The target is a CHAD domain-containing protein from Dulcicalothrix desertica.

Target sequence: MTSTTLLRSYLRGMTKLQIEQSLDSNYEVLHSLRKQAKRLRSQMELFTEFYGSNYAEHLTEVKNVQNILGEIYNSDVLEDWLIDVFGKDFTENLPTLTNLLVDKRHQLWQQWVLTRKHHTQSDKRNQMYLAILHQL

Starting nanobody, numbered sequentially along the chain: DVQLVESGGGLVQPGGSLRLSCAASGDTFISKDNGWYRQAPGKQRELVATIRPLLPPAYADSVKGRFTISRDNAKNTVYLQMNSLRPEDTAVYYCNAITPRRGGLRPDYWGQGTLVTVSS

All structures and binding effects here are computed predictions, not experimental measurements.

The first mutant combines P53→N in CDR2 with R106→Y in CDR3. P53 rests on the target's E79 and F90, while R106 forms salt bridges with its E28, D76 and D80. Predicted affinity is higher, and this mutant becomes the current lead. N53 hydrogen-bonds to E79 and still touches F90. Y106 lies against the target's Y27 and D80, with hydrogen bonds to D80 and, through backbone, E28. The binder's K32 and D33 also gain Y27, so packing and hydrogen bonds may outweigh the lost salt bridges.

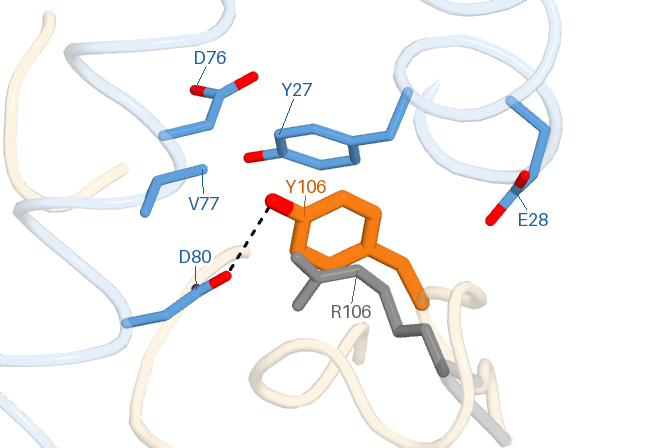
R106→Y beside target Y27, E28, D76 and D80, with the old side chain gray, the new one orange and target residues blue. Here and below, any dashes link polar atoms that lie close in one sampled model; the discussion ignores those that don't recur across predictions.

In CDR1, I30→Y and S31→W replace a residue that grazes the target's K88 and one with no steady partner. The modelled interaction gets much weaker. Y30 reaches the target's I83, but W31 finds nothing, and the binder's K32, N53 and P100 lose packing. The added bulk probably disturbs neighboring contacts.

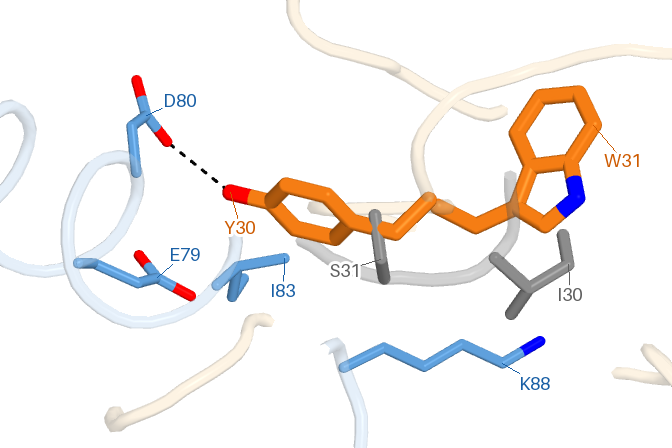
I30→Y and S31→W near target E79, D80, I83 and K88.

L54→Y alters a CDR2 leucine nestled among target E79, F90, L101 and R105, while I98→G removes a CDR3 side chain from target Y27. The pair is predicted to destabilize the complex severely. No reliable binding mode emerges. Tyrosine may overfill the leucine's niche, or glycine may leave Y27 unsupported.

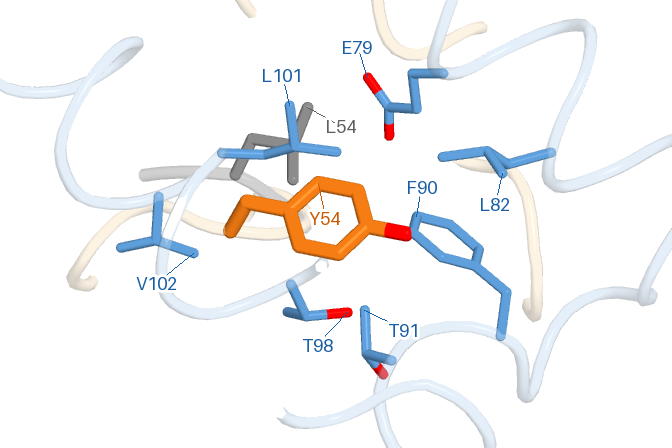
L54→Y, overlaid on the earlier pose, among target E79, F90, L101 and V102.

The binder's L55 leans on target R105, and its L105 on target E28. With L55→M and L105→F, predicted affinity is essentially unchanged. M55 extends to the target's W109 while F105 nearly loses E28, so small gains and losses may cancel.

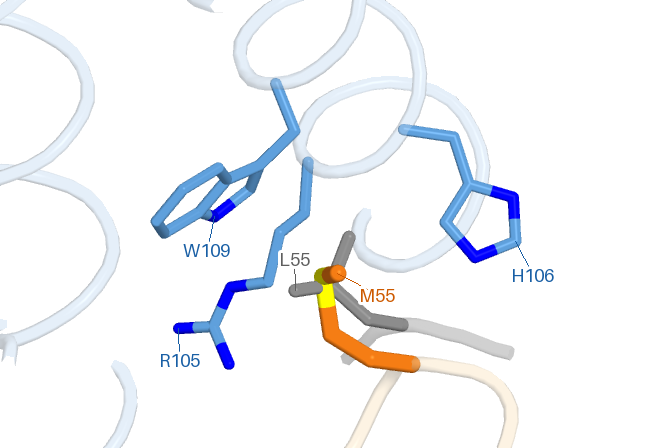
L55→M beside target R105, H106 and W109.

I30→Y, at the residue that brushes target K88, is next paired with Y59→E, at a CDR2 position without steady contacts. The mutant scores below the current lead. Y30 hydrogen-bonds to target E79 and touches I83 and K88, while E59 stays unengaged. However, the binder's N53 and L54 both lose target F90. N53 loses it in both Y30 mutants, suggesting that this ring competes with CDR2 for space.

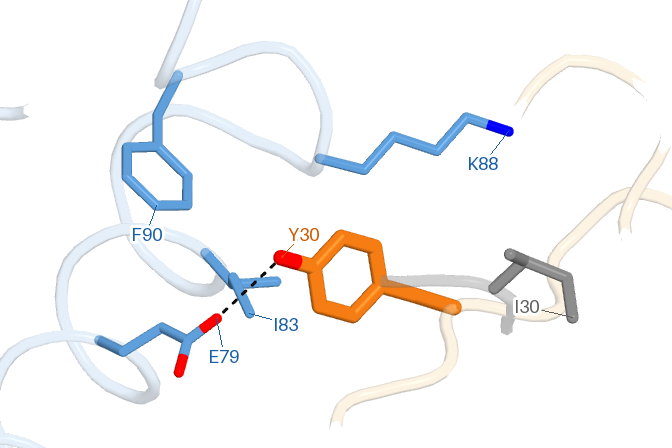
I30→Y near target E79, I83, K88 and F90.

Two conservative CDR3 substitutions follow: L105→V, at the contact with target E28, and D108→E, which has no regular partner. The modelled interaction holds about level. V105 only skims E28 and E108 stays free, suggesting that neither position bears much load.

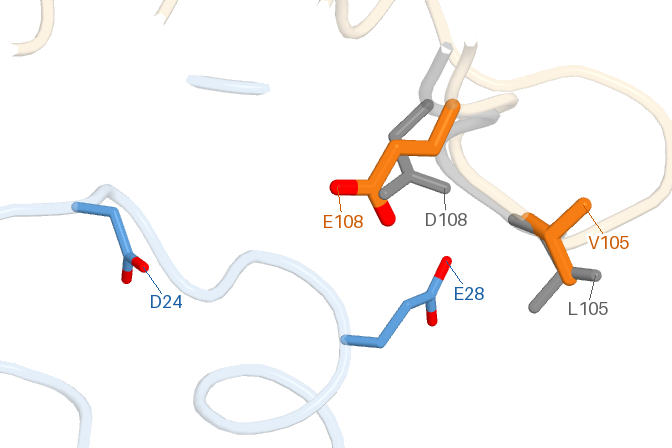
L105→V and D108→E with target D24 and E28.

R52→N changes a CDR2 residue with no steady contact in the current lead, and Y106→T shortens the side chain lying on target Y27 and D80. Predicted affinity is far lower, and the model finds no dependable pose. Losing the tyrosine's packing and hydrogen bonding is a plausible cause, though the two substitutions cannot be separated.

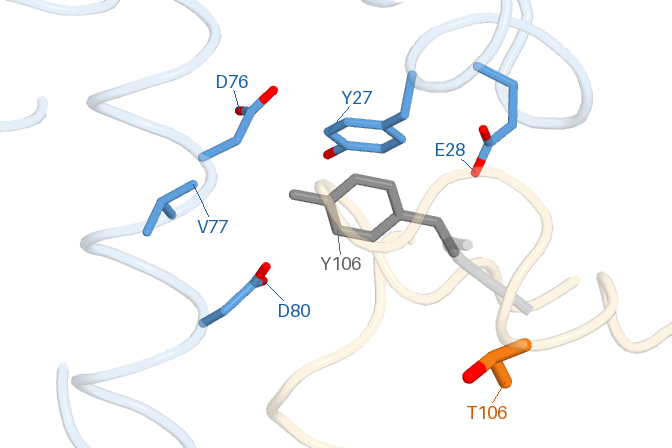
Y106→T, overlaid on the earlier pose, near target Y27, E28 and D80.

The binder's D33 hydrogen-bonds to and lies against target Y27, whereas its P56 hardly reaches target H106. Under D33→W and P56→Q, the modelled interface deteriorates sharply, leaving no trustworthy pose. Tryptophan may crowd Y27, and removing proline may loosen CDR2.

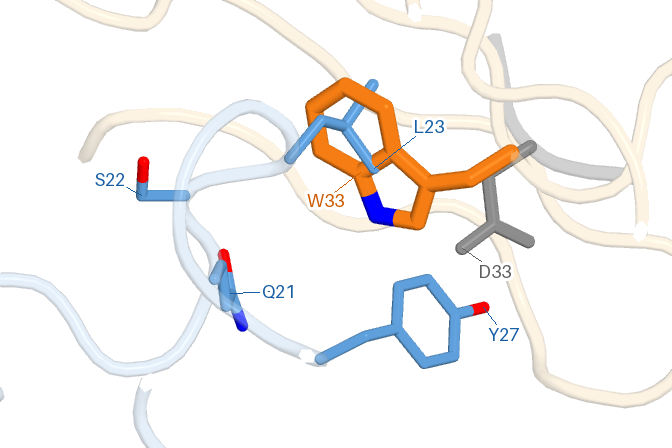
D33→W, overlaid on the earlier pose, near target Q21, S22, L23 and Y27.

Another mutant joins S31→D, at a position with no lasting contact, to D33→Y, at the hydrogen bond to target Y27. It scores far below the current lead and has no convincing placement. Both aromatic replacements of D33 accompany this result, which hints that the site prefers a small polar residue.

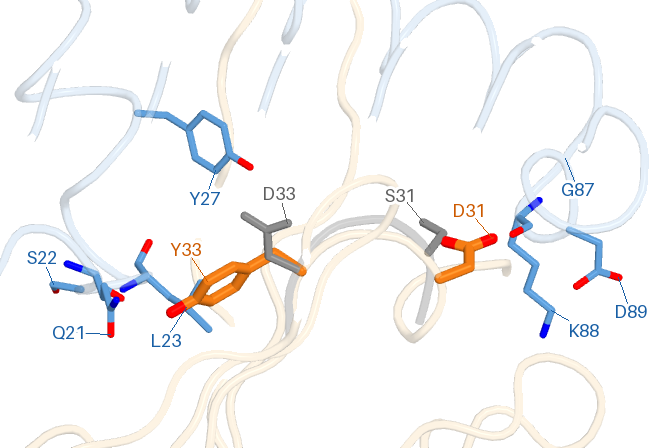
D33→Y and S31→D, overlaid on the earlier pose, with target S22, L23, Y27, K88 and D89.

S31→E and P56→R change two peripheral residues, the serine without a partner and the proline just brushing target H106. Together they are predicted to destabilize the complex greatly, and no clear pose remains. Direct contacts do not explain this. One or both residues may help shape their loops.

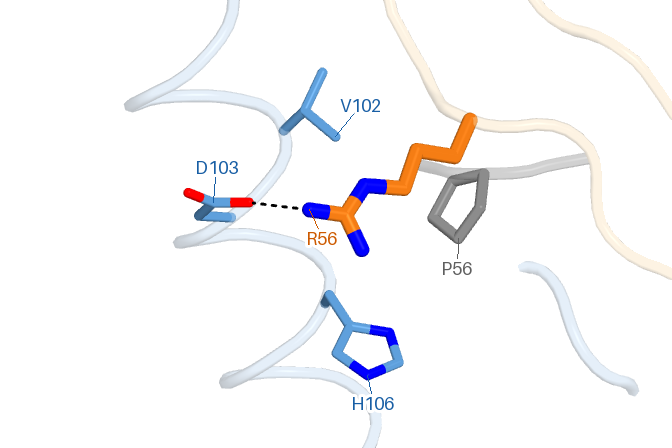
P56→R near target V102, D103 and H106.

N34→D alters a CDR1 residue that makes no steady contact, and L55→G strips away the side chain resting on target R105. Predicted affinity hardly moves. D34 remains unengaged, G55 grazes target V102, and the binder's L54 trades R105 for V102. Leucine at 55 apparently contributes little.

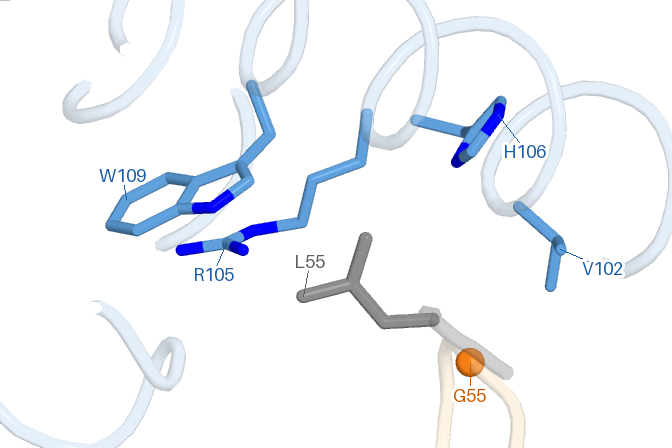
L55→G near target V102, R105, H106 and W109.

In CDR3, R101→W replaces a hydrogen-bond partner of target Y73, and Y106→F removes the hydroxyl from the ring on target Y27 and D80. The modelled interaction gets weaker. The pose shifts, with W101 against target D76, F106 disengaged, and the binder's K32 losing its salt bridge to target E79. The hydroxyl may anchor the loop, although the tryptophan could equally drive the shift.

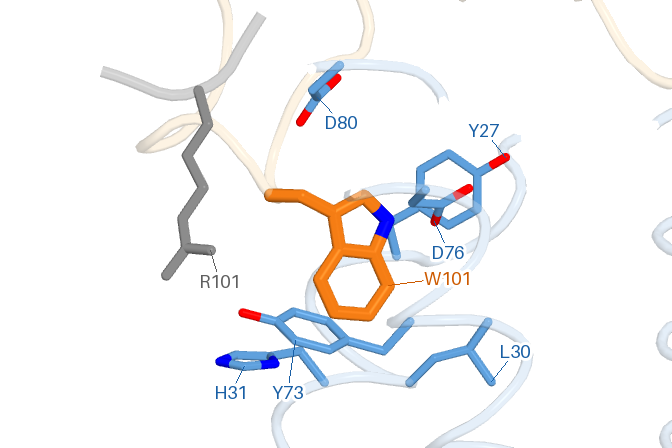
R101→W, with the old binder overlaid on the new pose, near target Y27, Y73, D76 and D80.

P100→M and L105→R change CDR3 residues that touch target I83 and E28, respectively. This mutant scores far below the current lead and cannot be placed with confidence. An arginine near E28 looks complementary, but losing proline's backbone constraint may matter more.

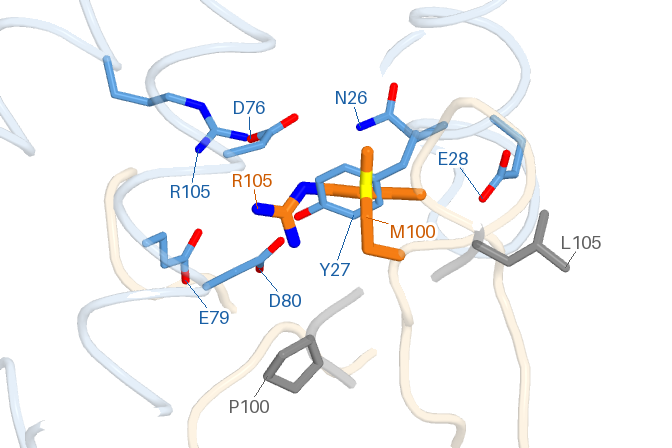
L105→R and P100→M, overlaid on the earlier pose, with target Y27, E28, E79 and D80.

T50→M lengthens a CDR2 residue touching target L23, and P100→F puts an aromatic ring at the contact with target I83. Predicted affinity is lower. M50 keeps L23 and F100 adds target E79, but the binder's L54 loses target F90. The larger side chains may nudge CDR2 out of position.

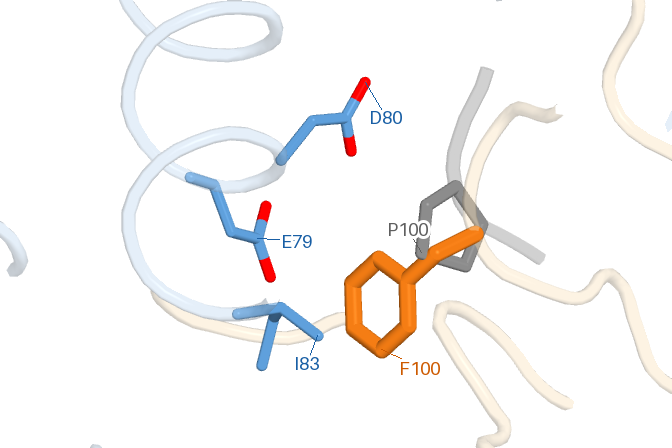
P100→F beside target E79, D80 and I83.

L55→Q makes the residue on target R105 polar, while L105→V trims the one on target E28. The modelled interface improves, and both substitutions enter the current lead. Q55 adds a hydrogen bond to R105 while keeping its packing, and V105 stays on E28. Since an earlier mutant containing V105 was neutral, glutamine is the likelier contributor.

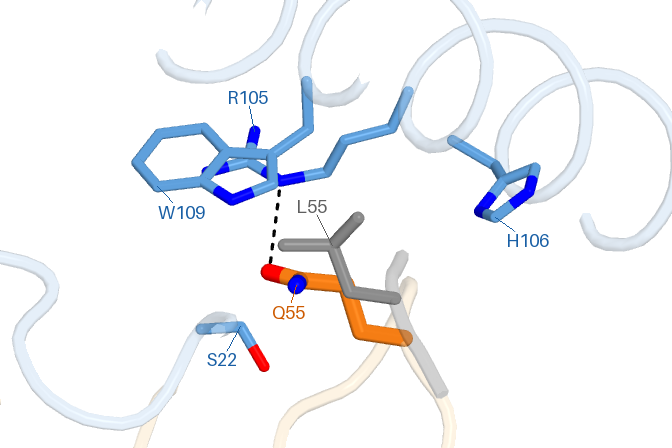
L55→Q beside target R105, H106 and W109.

The binder's R52 now touches target S25, and its P100 lies on target D80 and I83. R52→W with P100→E is predicted to destabilize the complex. W52 meets target D24, E100 keeps only D80, and the binder's Q55 loses its hydrogen bond to target R105. Putting a carboxylate beside D80 probably costs something, as may removing the proline.

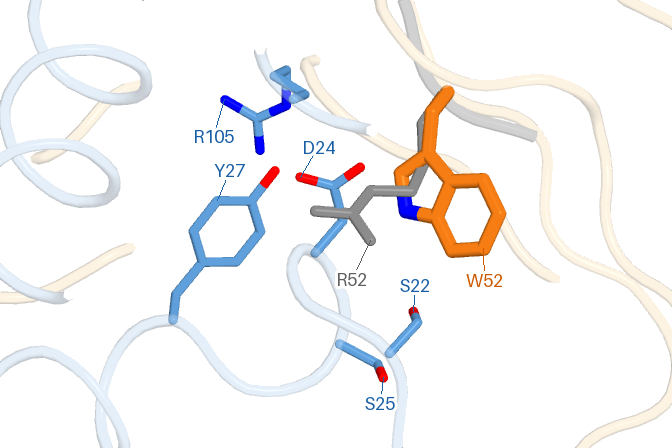
R52→W among target S22, D24, S25 and Y27.

Q55→D places a charge at the hydrogen bond to target R105, and A58→F enlarges a CDR2 residue that scarcely reaches target L23. The modelled interaction gets stronger, making this the current lead. D55 forms a salt bridge with R105 and a hydrogen bond to target W109, while F58 settles on target S22. Charge pairing and added packing may both help.

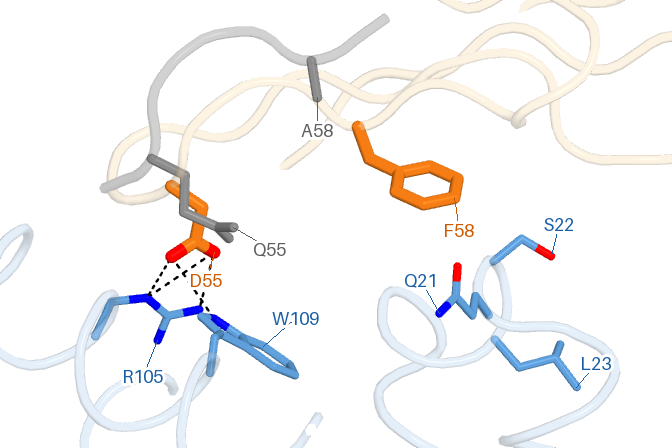
Q55→D and A58→F with target S22, L23, R105 and W109.

This mutant is the best design overall, carrying P53→N, L55→D, A58→F, L105→V and R106→Y relative to the start. Its predicted affinity is far higher than the starting nanobody's, with moderate confidence in the modelled interface.

Final sequence: DVQLVESGGGLVQPGGSLRLSCAASGDTFISKDNGWYRQAPGKQRELVATIRNLDPPFYADSVKGRFTISRDNAKNTVYLQMNSLRPEDTAVYYCNAITPRRGGVYPDYWGQGTLVTVSS

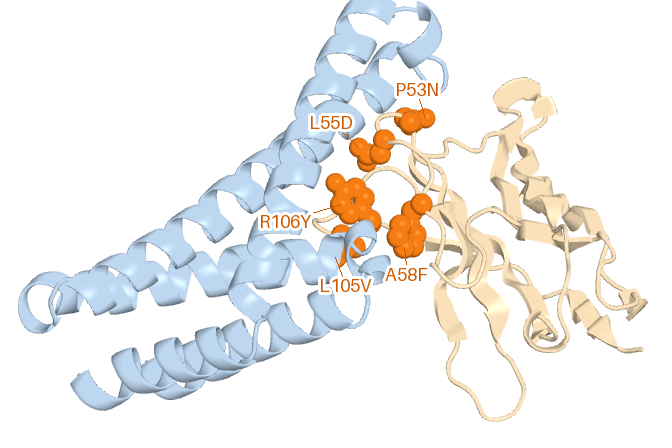
The whole final complex, with the target pale blue, the binder pale orange and side chains that differ from the start as orange spheres.

The predictions favor a binder that surrounds the target's Y27 and satisfies its acidic E79 and D80. Binder K32 supplies the salt bridges, N53 and Y106 add hydrogen bonds, and D33, I98 and Y106 close around Y27. They also favor leucine at binder position 54 for the hydrophobic patch of target F90, L101 and V102, and proline at 100 against target I83. Position 55 does best with a hydrogen-bond acceptor or an acid facing target R105 and W109, and an aromatic ring fits at 58.

The models argue against bulky rings at binder positions 30 and 33, replacing S31 or the prolines at 56 and 100, and giving up Y106. Because substitutions came in pairs, each of these preferences remains an inference.